# Mutations in an antibody Fv against a *Streptomyces* transcriptional regulator

Target, a transcriptional regulator from unclassified *Streptomyces*: MPEHRPGRALATDEPGRIPALVSSCRLRLARLLAEMIPGARTLYVTLRGPAGAWPNPHGTAHDAAGRRIPLSRLQARTAARWTLRAFPEADWDQDHTFELRTGLLLRTPAPQAIASGGR

Starting design, an antibody Fv with heavy chain (HC) and light chain (LC), each numbered sequentially: VH: QVQLQESGPGLVKPSETLSLTCAVSGYSISSGESWGWIRQPPGKGLEWIGSILLSELTDYNPSLKSRVTISVDTSKNQFSLKLSSVTAADTAVYYCAGQNVFRGYFDNWGQGTLVTVSS VL: QSVLTQPPSVSAAPGQKVTISCSGSSSNLDPNSVSWYQQLPGTAPKKLIYDSTKRASGIPDRFSGSKSGTSATLGITGLQTGDEADYYCGTWDDSRGYVFGGGTKLEIK

A model of the two together, with the target as the first chain:
């Protein structure tokens, strides 16, 4: 199943690849979502969707140029729900971005100004 | 033509596990659709039990989640339901059906199989 | 006890029309499309209407669907005795997953 975060939030979630079986399922979901949402490269997933009480899963898709791809309310909810099921280990108190070419889930960057600053 | 057919024991004793299989013909179970189980107690309405996507990602009715397992055997083109710790309240006709991934609706319903929970 | 409320029964004479309502909330019907299922006596349900307004293959145009906000309606005109069935609405719910209405029994008198 899912990758552990091994400790400090020093960088984006650790880049190590998830074991082949788990990666294969997540990659297949990413491919399915890309087929169902033509042009999509990323899916931003939040439990703080625009309507309804928390948790309210909602997905926002963007293309390679960073343009938002319009989704129906049903598409936005459904894509988010399946992504949540594919990454049950993720801390969904935080928002995440699902990369549809790689099958990787990256936490939406928290404002860690100290860490980003270095110098 | 897609056809779904439920099979399994029609009588289950209280506290035991209800186990059903749905055979899918005319369509590959791994073709990117969701597959679901729905039940209907005699003389009552329909209740969604749960669904499975990509042979691995499950979504369960919260009222049943602790007792439900849905799984897929791709080599047999079949998916299955296990419902543990049954009581008389689990007596129902059980249907399998295909489910549209985004829109959620069910299609290609099996004929249904009655499972009676009785001592 | 479903979160989608339907009348328990409706009746009308052959050739007349009926409507069957489905009432939900901002947690289910409002943001989502609705589907309708027909269950003839002794048979499995079948998809009748999907995407709120679209007829399934083979369904005559005397069946129609509409949705506005938290309410949906199935309309049937030119009623025939073969239309006697139970009718269920269904949609996604934020917390419960897929939900069905309680069902409406249509009687042709």
């Amino acid at each position: 199943m899912p990758e552990h975060r091994p400790g400090r939030a020093l960088a984006t979630d650790e880049p190590g690849r998830i074991p082949a079986l788990v990666s294969s399922c997540r990659l297949r979901l990413a491919r399915l979502l890309a087929e169902m949402i033509p042009g999509a490269r990323t899916l931003y997933v939040t439990l703080r969707g625009p309507a309804g009480a928390w948790p309210n899963p909602h997905g926002t898709a963007h293309d390679a140029a960073g343009r938002r791809i319009p989704l129906s309310r049903l598409q936005a909810r459904t894509a988010a729900r399946w992504t949540l099921r594919a990454f049950p280990e993720a801390d969904w108190d935080q928002d995440h971005t699902f990369e549809l070419r790689t099958g990787l889930l990256l936490r939406t960057p928290a404002p860690q100004a100290i860490a980003s600053g270095g110098r | 033509q897609v056809q779904l057919q439920e099979s399994g024991p029609g009588l289950v004793k209280p506290s035991e596990t209800l186990s059903l299989t749905c055979a899918v013909s005319g369509y590959s179970i791994s073709s990117g659709e969701s597959w679901g189980w729905i039940r209907q107690p005699p003389g009552k309405g329909l209740e969604w039990i749960g669904s499975i996507l990509l042979s691995e990602l499950t979504d369960y009715n919260p009222s049943l989640k602790s007792r439900v397992t849905i799984s897929v055997d791709t080599s047999k083109n079949q998916f299955s339901l296990k419902l543990s710790s049954v009581t008389a309240a689990d007596t129902a006709v059980y249907y399998c059906a295909g489910q549209n991934v985004f829109r959620g609706y069910f299609d290609n319903w099996g004929q249904g199989t009655l499972v009676t929970v009785s001592s | 006890q479903s979160v989608l409320t339907q009348p328990p029964s409706v009746s009308a004479a052959p050739g007349q029309k009926v409507t069957i309502s489905c009432s939900g909330s901002s947690s289910n019907l409002d943001p989502n499309s609705v589907s309708w299922y027909q269950q003839l006596p002794g048979t499995a349900p079948k998809k009748l209407i999907y995407d709120s307004t679209k007829r399934a293959s083979g369904i005559p145009d005397r069946f129609s669907g509409s949705k506005s906000g938290t309410s949906a309606t199935l309309g049937i005109t030119g009623l025939q005795t073969g239309d006697e069935a139970d009718y269920y609405c269904g949609t996604w719910d934020d917390s419960r997953g897929y939900v069905f209405g309680g069902g409406t029994k249509l009687e042709i008198k």

Every structure and every binding outcome in this account was computed, not measured.

## Tyrosine in place of LC Asp30 and asparagine in place of LC Asp94

The first variant carried tyrosine in place of Asp30 in CDR-L1 and asparagine in place of Asp94 in CDR-L3, both on the LC. The short version for this pair: likely worse binding, so the starting design remained the working design. Before the change, LC Asp30 formed a salt bridge with target Arg73, and LC Asp94 formed one with target Arg77. The variant was not placed confidently enough for its new contacts to be read. Both mutations removed a negative charge facing an arginine, which may explain the loss, but the pair does not show which mattered more.

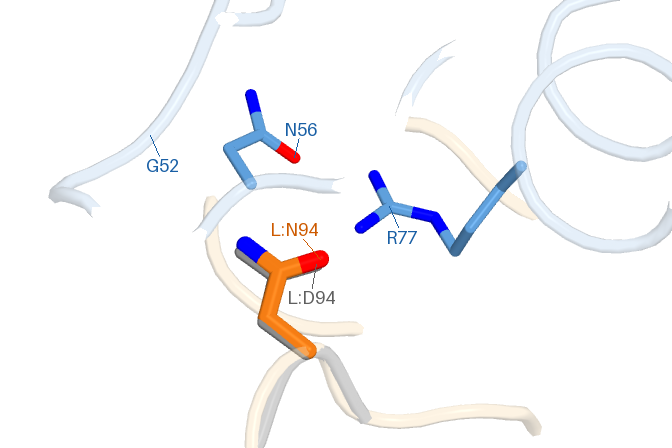
Close-up of asparagine in place of LC Asp94, laid onto the earlier design's pose, with the old side chain in gray, the new one in orange and target residues Gly52, Asn56 and Arg77 in blue. Throughout, dashed lines are the polar contacts of just the one model drawn; some don't hold up in repeat predictions, and the text doesn't count them.

## Glutamate in place of HC Thr58, lysine in place of HC Arg103 and histidine in place of LC Trp92

This design combined glutamate in place of Thr58 (CDR-H2) and lysine in place of Arg103 (CDR-H3) on the HC with histidine in place of Trp92 (CDR-L3) on the LC. Set against the working design, its predicted binding was superior, and it became the new working design. HC Thr58 had made a backbone hydrogen bond to target Arg85, whereas Glu58 only grazed that residue. HC Lys103 still packed against target Leu74, as Arg103 had. LC Trp92 had also packed on Leu74, while His92 moved to target Arg81, with a hydrogen bond and packing. The gain belongs to the three together, and no single mutation can be credited.

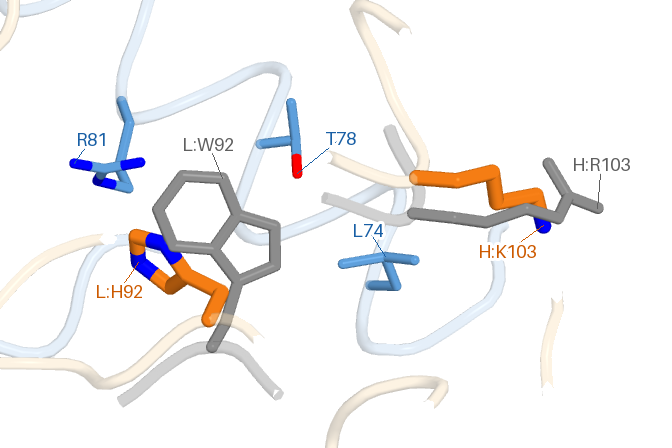
Close-up of histidine in place of LC Trp92 and lysine in place of HC Arg103, with target residues Leu74, Thr78 and Arg81.

## Lysine in place of HC Gly32

Grafting lysine in place of HC Gly32, in CDR-H1, onto the working design was predicted to improve its grip on the target, and the mutation was carried forward. Gly32 had made only marginal contact with target Leu32, and Lys32 made no lasting contact at all. Nearby, HC Glu33 came to pack on Leu32, but HC Leu57 lost its packing on target Ala86, HC Val101 its packing on Met36, and LC His92 its hydrogen bond to Arg81. These contacts do not explain the improvement.

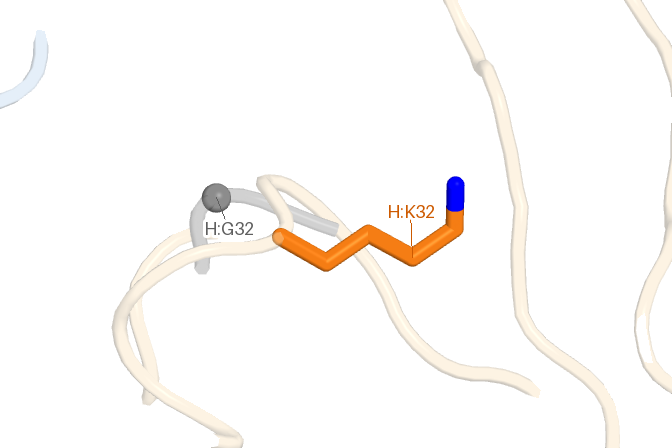
Close-up of lysine in place of HC Gly32, with no target residue close enough to be drawn.

## Isoleucine in place of HC Phe102

With isoleucine in place of HC Phe102, in CDR-H3, target binding was predicted to be greatly diminished, and the mutation was dropped. Phe102 had packed on target Met36, Ile37, Gln75 and Trp82; Ile102 kept only Met36. The pose also shifted. LC Asp94 gained a salt bridge with target Arg77, but LC Asn32 lost its hydrogen bond to the backbone of Leu74. The likely reason is that isoleucine, smaller and without an aromatic ring, covered less of this largely nonpolar site.

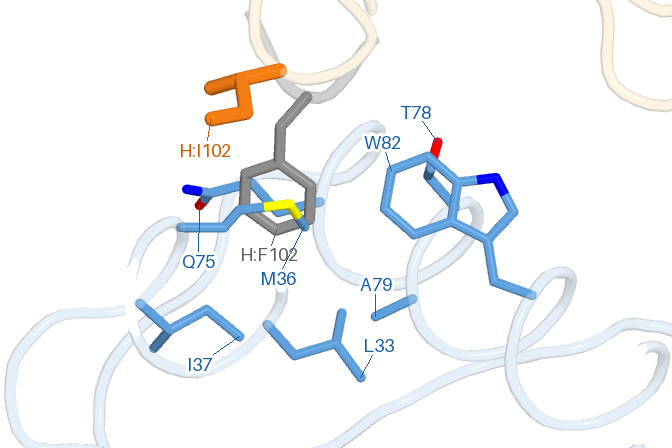
Close-up of isoleucine in place of HC Phe102, with target residues Leu33, Met36, Ile37, Gln75, Thr78, Ala79 and Trp82.

## Phenylalanine in place of HC Leu57, histidine in place of HC Val101 and tryptophan in place of LC Asn32

This design placed phenylalanine at HC Leu57 (CDR-H2), histidine at HC Val101 (CDR-H3) and tryptophan at LC Asn32 (CDR-L1). The short version: likely much worse binding, and the working design stood. Leu57 had packed on target Cys25 and Arg85, and Val101 on Trp82. LC Asn32 had packed on Leu74 and hydrogen-bonded to its backbone. The variant's pose was too uncertain to show what replaced these contacts. All three new side chains were bulkier, so crowding is a possible cause, though the harm cannot be assigned to any one of them.

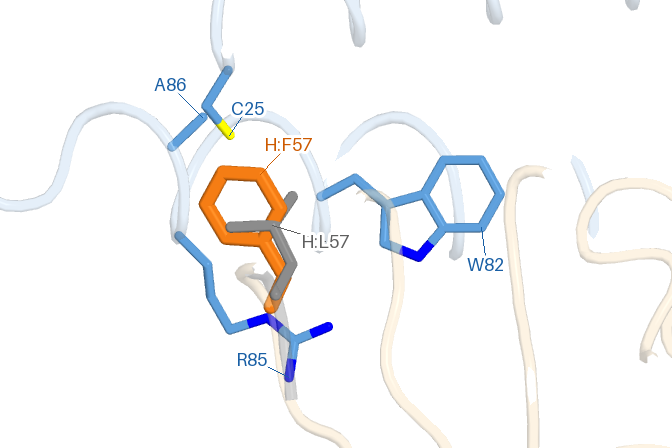
Close-up of phenylalanine in place of HC Leu57, laid onto the earlier design's pose, with target residues Cys25, Trp82, Arg85 and Ala86.

## Glutamate in place of LC Asp94

The variant with glutamate in place of LC Asp94, in CDR-L3, was set against the working design, and its predicted binding was inferior; Asp94 was retained. Asp94 had formed a salt bridge with target Arg73 and a backbone hydrogen bond to Arg77. Glu94 made only slight contact with Arg77. The hydrogen bond from the backbone of LC Ser26 to Arg73 disappeared, as did both contacts of LC Asn32 with Leu74. Since glutamate carries the same charge, its extra length probably suited this position less well.

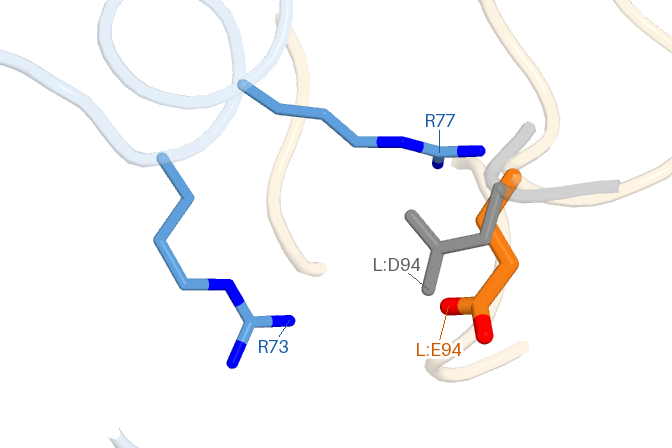
Close-up of glutamate in place of LC Asp94, with target residues Arg73 and Arg77.

## Asparagine in place of LC Asp94

Grafting asparagine alone in place of LC Asp94 onto the working design was predicted to loosen its grip on the target severely, and Asp94 again stayed. The salt bridge with target Arg73 was lost, leaving Asn94 with a hydrogen bond to Arg77. LC Ser26 and LC Pro31 also lost contacts with Arg73, and HC Phe102 lost its packing on Trp82, while HC Leu57 gained packing on Ala86. Asparagine is close to aspartate in size but neutral, so the missing negative charge is the likeliest cause.

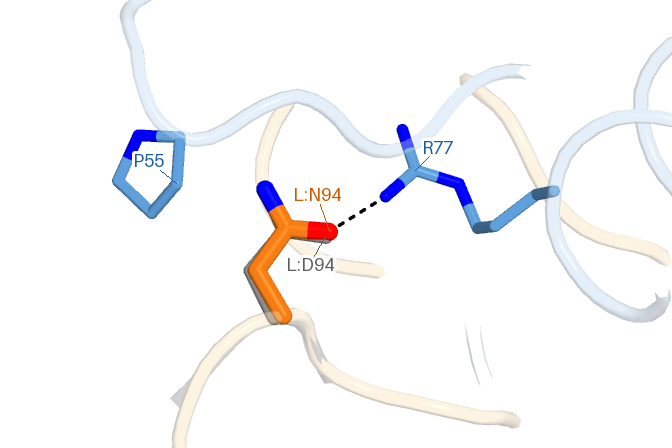
Close-up of asparagine in place of LC Asp94, with the old binder laid onto the new pose and target residues Pro55 and Arg77.

## Aspartate in place of HC Leu57 and glutamate in place of HC Asp59

With aspartate in place of HC Leu57 and glutamate in place of HC Asp59, both in CDR-H2, target binding was predicted to be enhanced, and the pair entered the working design. Leu57 had packed on target Cys25 and Arg85; Asp57 formed a salt bridge with Arg81 and still packed on Arg85. Asp59 had bridged Arg81 and Arg85, whereas Glu59 bridged Arg77. LC Asn32 lost its packing on Leu74. The added negative charge among arginines probably helped, although the two mutations were not tested apart.

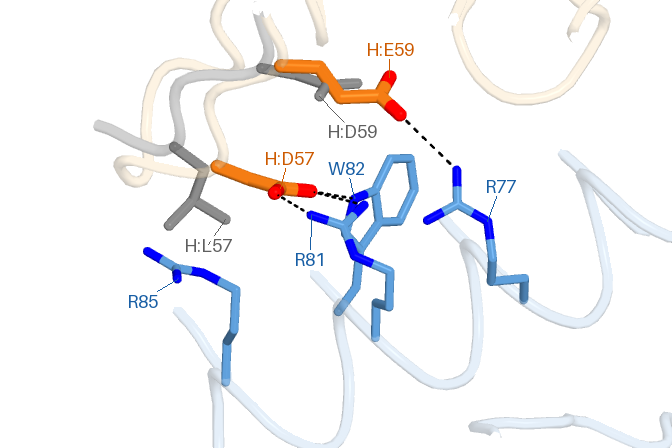
Close-up of aspartate in place of HC Leu57 and glutamate in place of HC Asp59, with the old binder laid onto the new pose and target residues Arg77, Arg81, Trp82 and Arg85.

## Aspartate in place of HC Lys32 and tryptophan in place of HC Glu33

This design changed two neighbours in CDR-H1, with aspartate in place of HC Lys32 and tryptophan in place of HC Glu33. The short version: likely no real change, and the working design was kept. Lys32 had made no lasting contact, and Asp32 only grazed target Leu32. Glu33 had packed on Met36, but Trp33 found no stable partner. The pose shifted, and the backbone of HC Phe102 lost its hydrogen bond to Gln75. The contacts do not show why these losses cost so little.

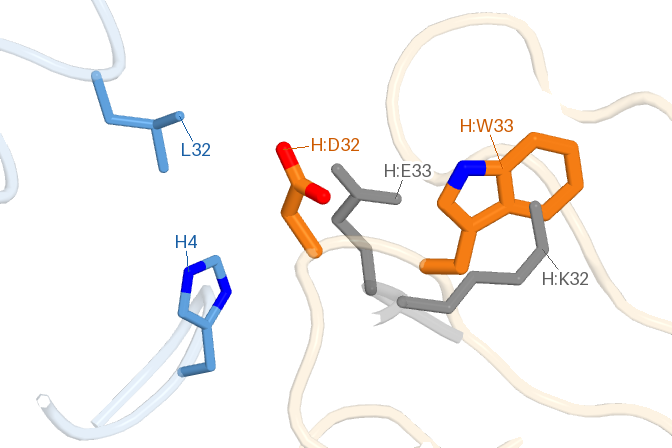
Close-up of aspartate in place of HC Lys32 and tryptophan in place of HC Glu33, with the old binder laid onto the new pose and target residues His4 and Leu32.

## Arginine in place of HC Ser30, glycine in place of HC Phe102 and lysine in place of LC Asn32

The variant with arginine in place of HC Ser30 (CDR-H1), glycine in place of HC Phe102 (CDR-H3) and lysine in place of LC Asn32 (CDR-L1) was set against the working design, and its predicted binding was far inferior; none of the three was kept. Ser30 had made no lasting contact. Phe102 had packed on target Met36, Ile37, Gln75, Thr78 and Ala79, with a backbone hydrogen bond to Gln75, and LC Asn32 had hydrogen-bonded to the backbone of Leu74. The new pose was too uncertain to interpret. Glycine has no side chain to replace the phenylalanine packing, which probably contributed, but the other mutations may have done harm too.

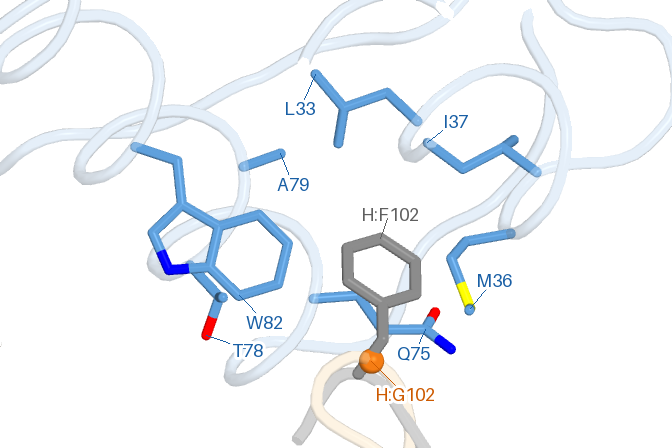
Close-up of glycine in place of HC Phe102, laid onto the earlier design's pose, with target residues Leu33, Met36, Ile37, Gln75, Thr78, Ala79 and Trp82.

## Arginine in place of LC Pro31

Grafting arginine in place of LC Pro31, in CDR-L1, onto the working design was predicted to loosen its grip on the target severely, and proline was retained. Both residues packed on target Arg73 and shared a backbone-to-backbone hydrogen bond with it. Arg31, however, brought a second positive charge close to Arg73, and repulsion between them is the likely reason for the loss. The LC Ser26 hydrogen bond to Arg73 also vanished. A new salt bridge between HC Glu56 and target Arg85 did not make up the difference.

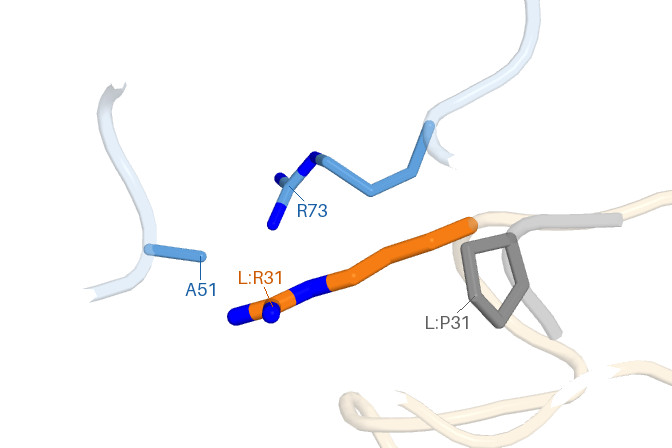
Close-up of arginine in place of LC Pro31, with target residues Ala51 and Arg73.

## Glutamine in place of HC Asn100

With glutamine in place of HC Asn100, in CDR-H3, target binding was predicted to be enhanced, and the mutation was carried forward. Asn100 had made only marginal contact with target Met36, and Gln100 made none that lasted. Two hydrogen bonds also disappeared, one from the backbone of HC Phe102 to Gln75 and one from LC His92 to Arg77. The contacts therefore leave the gain unexplained.

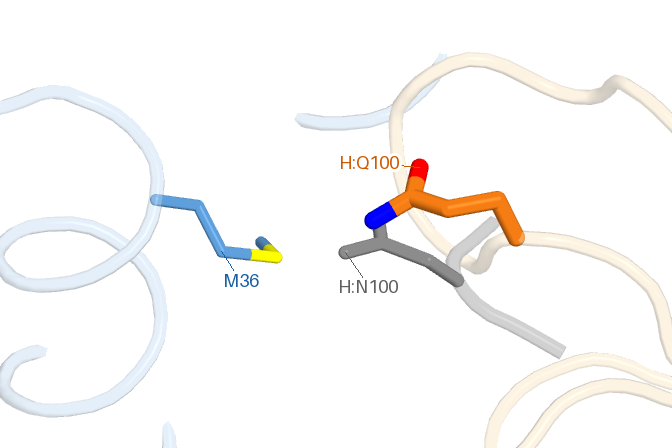
Close-up of glutamine in place of HC Asn100, with target residue Met36.

## Leucine in place of HC Glu56, lysine in place of LC Ser95 and phenylalanine in place of LC Tyr98

This design joined leucine in place of HC Glu56 (CDR-H2) to lysine in place of LC Ser95 and phenylalanine in place of LC Tyr98 (both CDR-L3). The short version: likely no real change, and the working design was left as it was. Residue 56 kept its hydrogen bond to target Arg85, which came from the backbone and so probably depended little on the side chain. Neither LC position made lasting contact before or after. HC Leu54 did lose its packing on Leu32 and Trp82.

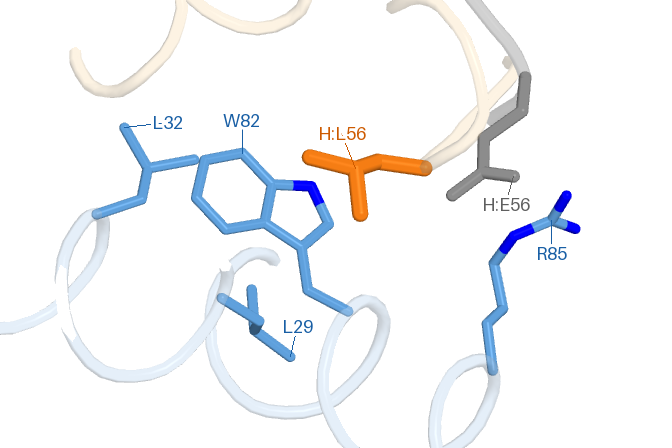
Close-up of leucine in place of HC Glu56, with the old binder laid onto the new pose and target residues Leu29, Leu32, Trp82 and Arg85.

## Phenylalanine in place of HC Leu53 and proline in place of HC Val101

The variant with phenylalanine in place of HC Leu53 (CDR-H2) and proline in place of HC Val101 (CDR-H3) was set against the working design, and its predicted binding was indistinguishable; neither mutation was adopted. Both positions packed on target Trp82 before and after, probably because each exchange kept a nonpolar side chain there. HC Lys32 gained packing on Leu32, while HC Leu54 lost its contacts with Leu32 and Trp82.

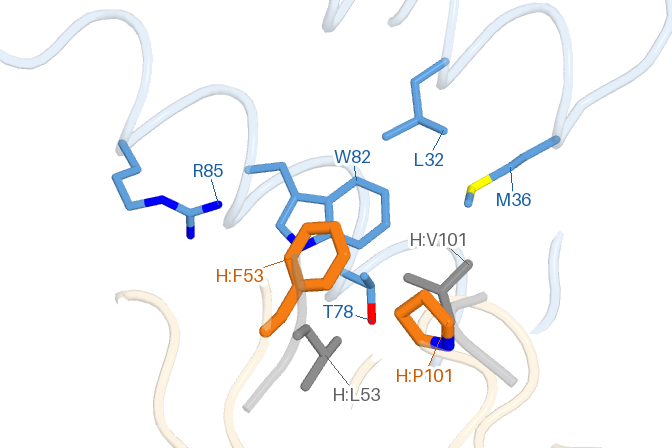
Close-up of proline in place of HC Val101 and phenylalanine in place of HC Leu53, with target residues Leu32, Met36, Thr78, Trp82 and Arg85.

## The final design

The best design overall was therefore the one that already carried glutamine at HC 100. It was predicted to bind far better than the starting design, with moderate confidence in its modelled interface.

Final design, HC and LC: VH: QVQLQESGPGLVKPSETLSLTCAVSGYSISSKESWGWIRQPPGKGLEWIGSILLSEDEEYNPSLKSRVTISVDTSKNQFSLKLSSVTAADTAVYYCAGQQVFKGYFDNWGQGTLVTVSS VL: QSVLTQPPSVSAAPGQKVTISCSGSSSNLDPNSVSWYQQLPGTAPKKLIYDSTKRASGIPDRFSGSKSGTSATLGITGLQTGDEADYYCGTHDDSRGYVFGGGTKLEIK

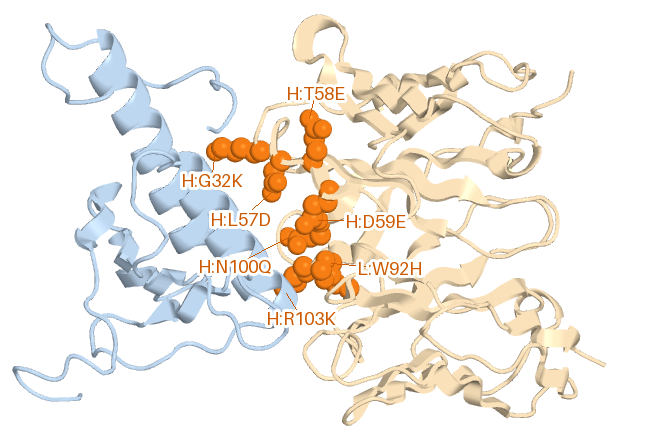
The whole final complex, with the target in pale blue, the binder in pale orange and the side chains that differ from the starting design as orange spheres.

## What this target wants from a binder

The predictions favor a binder that sets acidic side chains against the target's arginines and a large aromatic side chain against its nonpolar patch. The clearest charged position was LC 94, facing Arg73 and Arg77. Aspartate was preferred there: neutral asparagine was predicted to be much worse and the longer glutamate also worse, so both charge and length appear to matter. In CDR-H2, acids at HC 57 and 59 were favored as a pair, near Arg77, Arg81 and Arg85, though their separate shares are unknown.

HC 102 called for phenylalanine, which packed among Met36, Ile37, Gln75, Thr78, Ala79 and Trp82. Isoleucine alone was predicted to be far worse, and glycine appeared in a combination that also fared far worse. Around Trp82, HC 53 and 101 seemed to tolerate a change of nonpolar side chain. Histidine at 101 was tried only within a failing combination, so its own effect is unclear.

LC 31 favored proline over arginine, a warning against placing positive charge beside Arg73. At LC 32, asparagine reached the backbone of Leu74; tryptophan and lysine appeared only in failing combinations, which makes them doubtful rather than excluded. Lysine at HC 32 and glutamine at HC 100 were predicted to help without contacts that explain why, so they offer weaker guidance for other designs. Above all, the predictions advise against removing the acid at LC 94, shrinking the aromatic residue at HC 102 or adding positive charge at LC 31.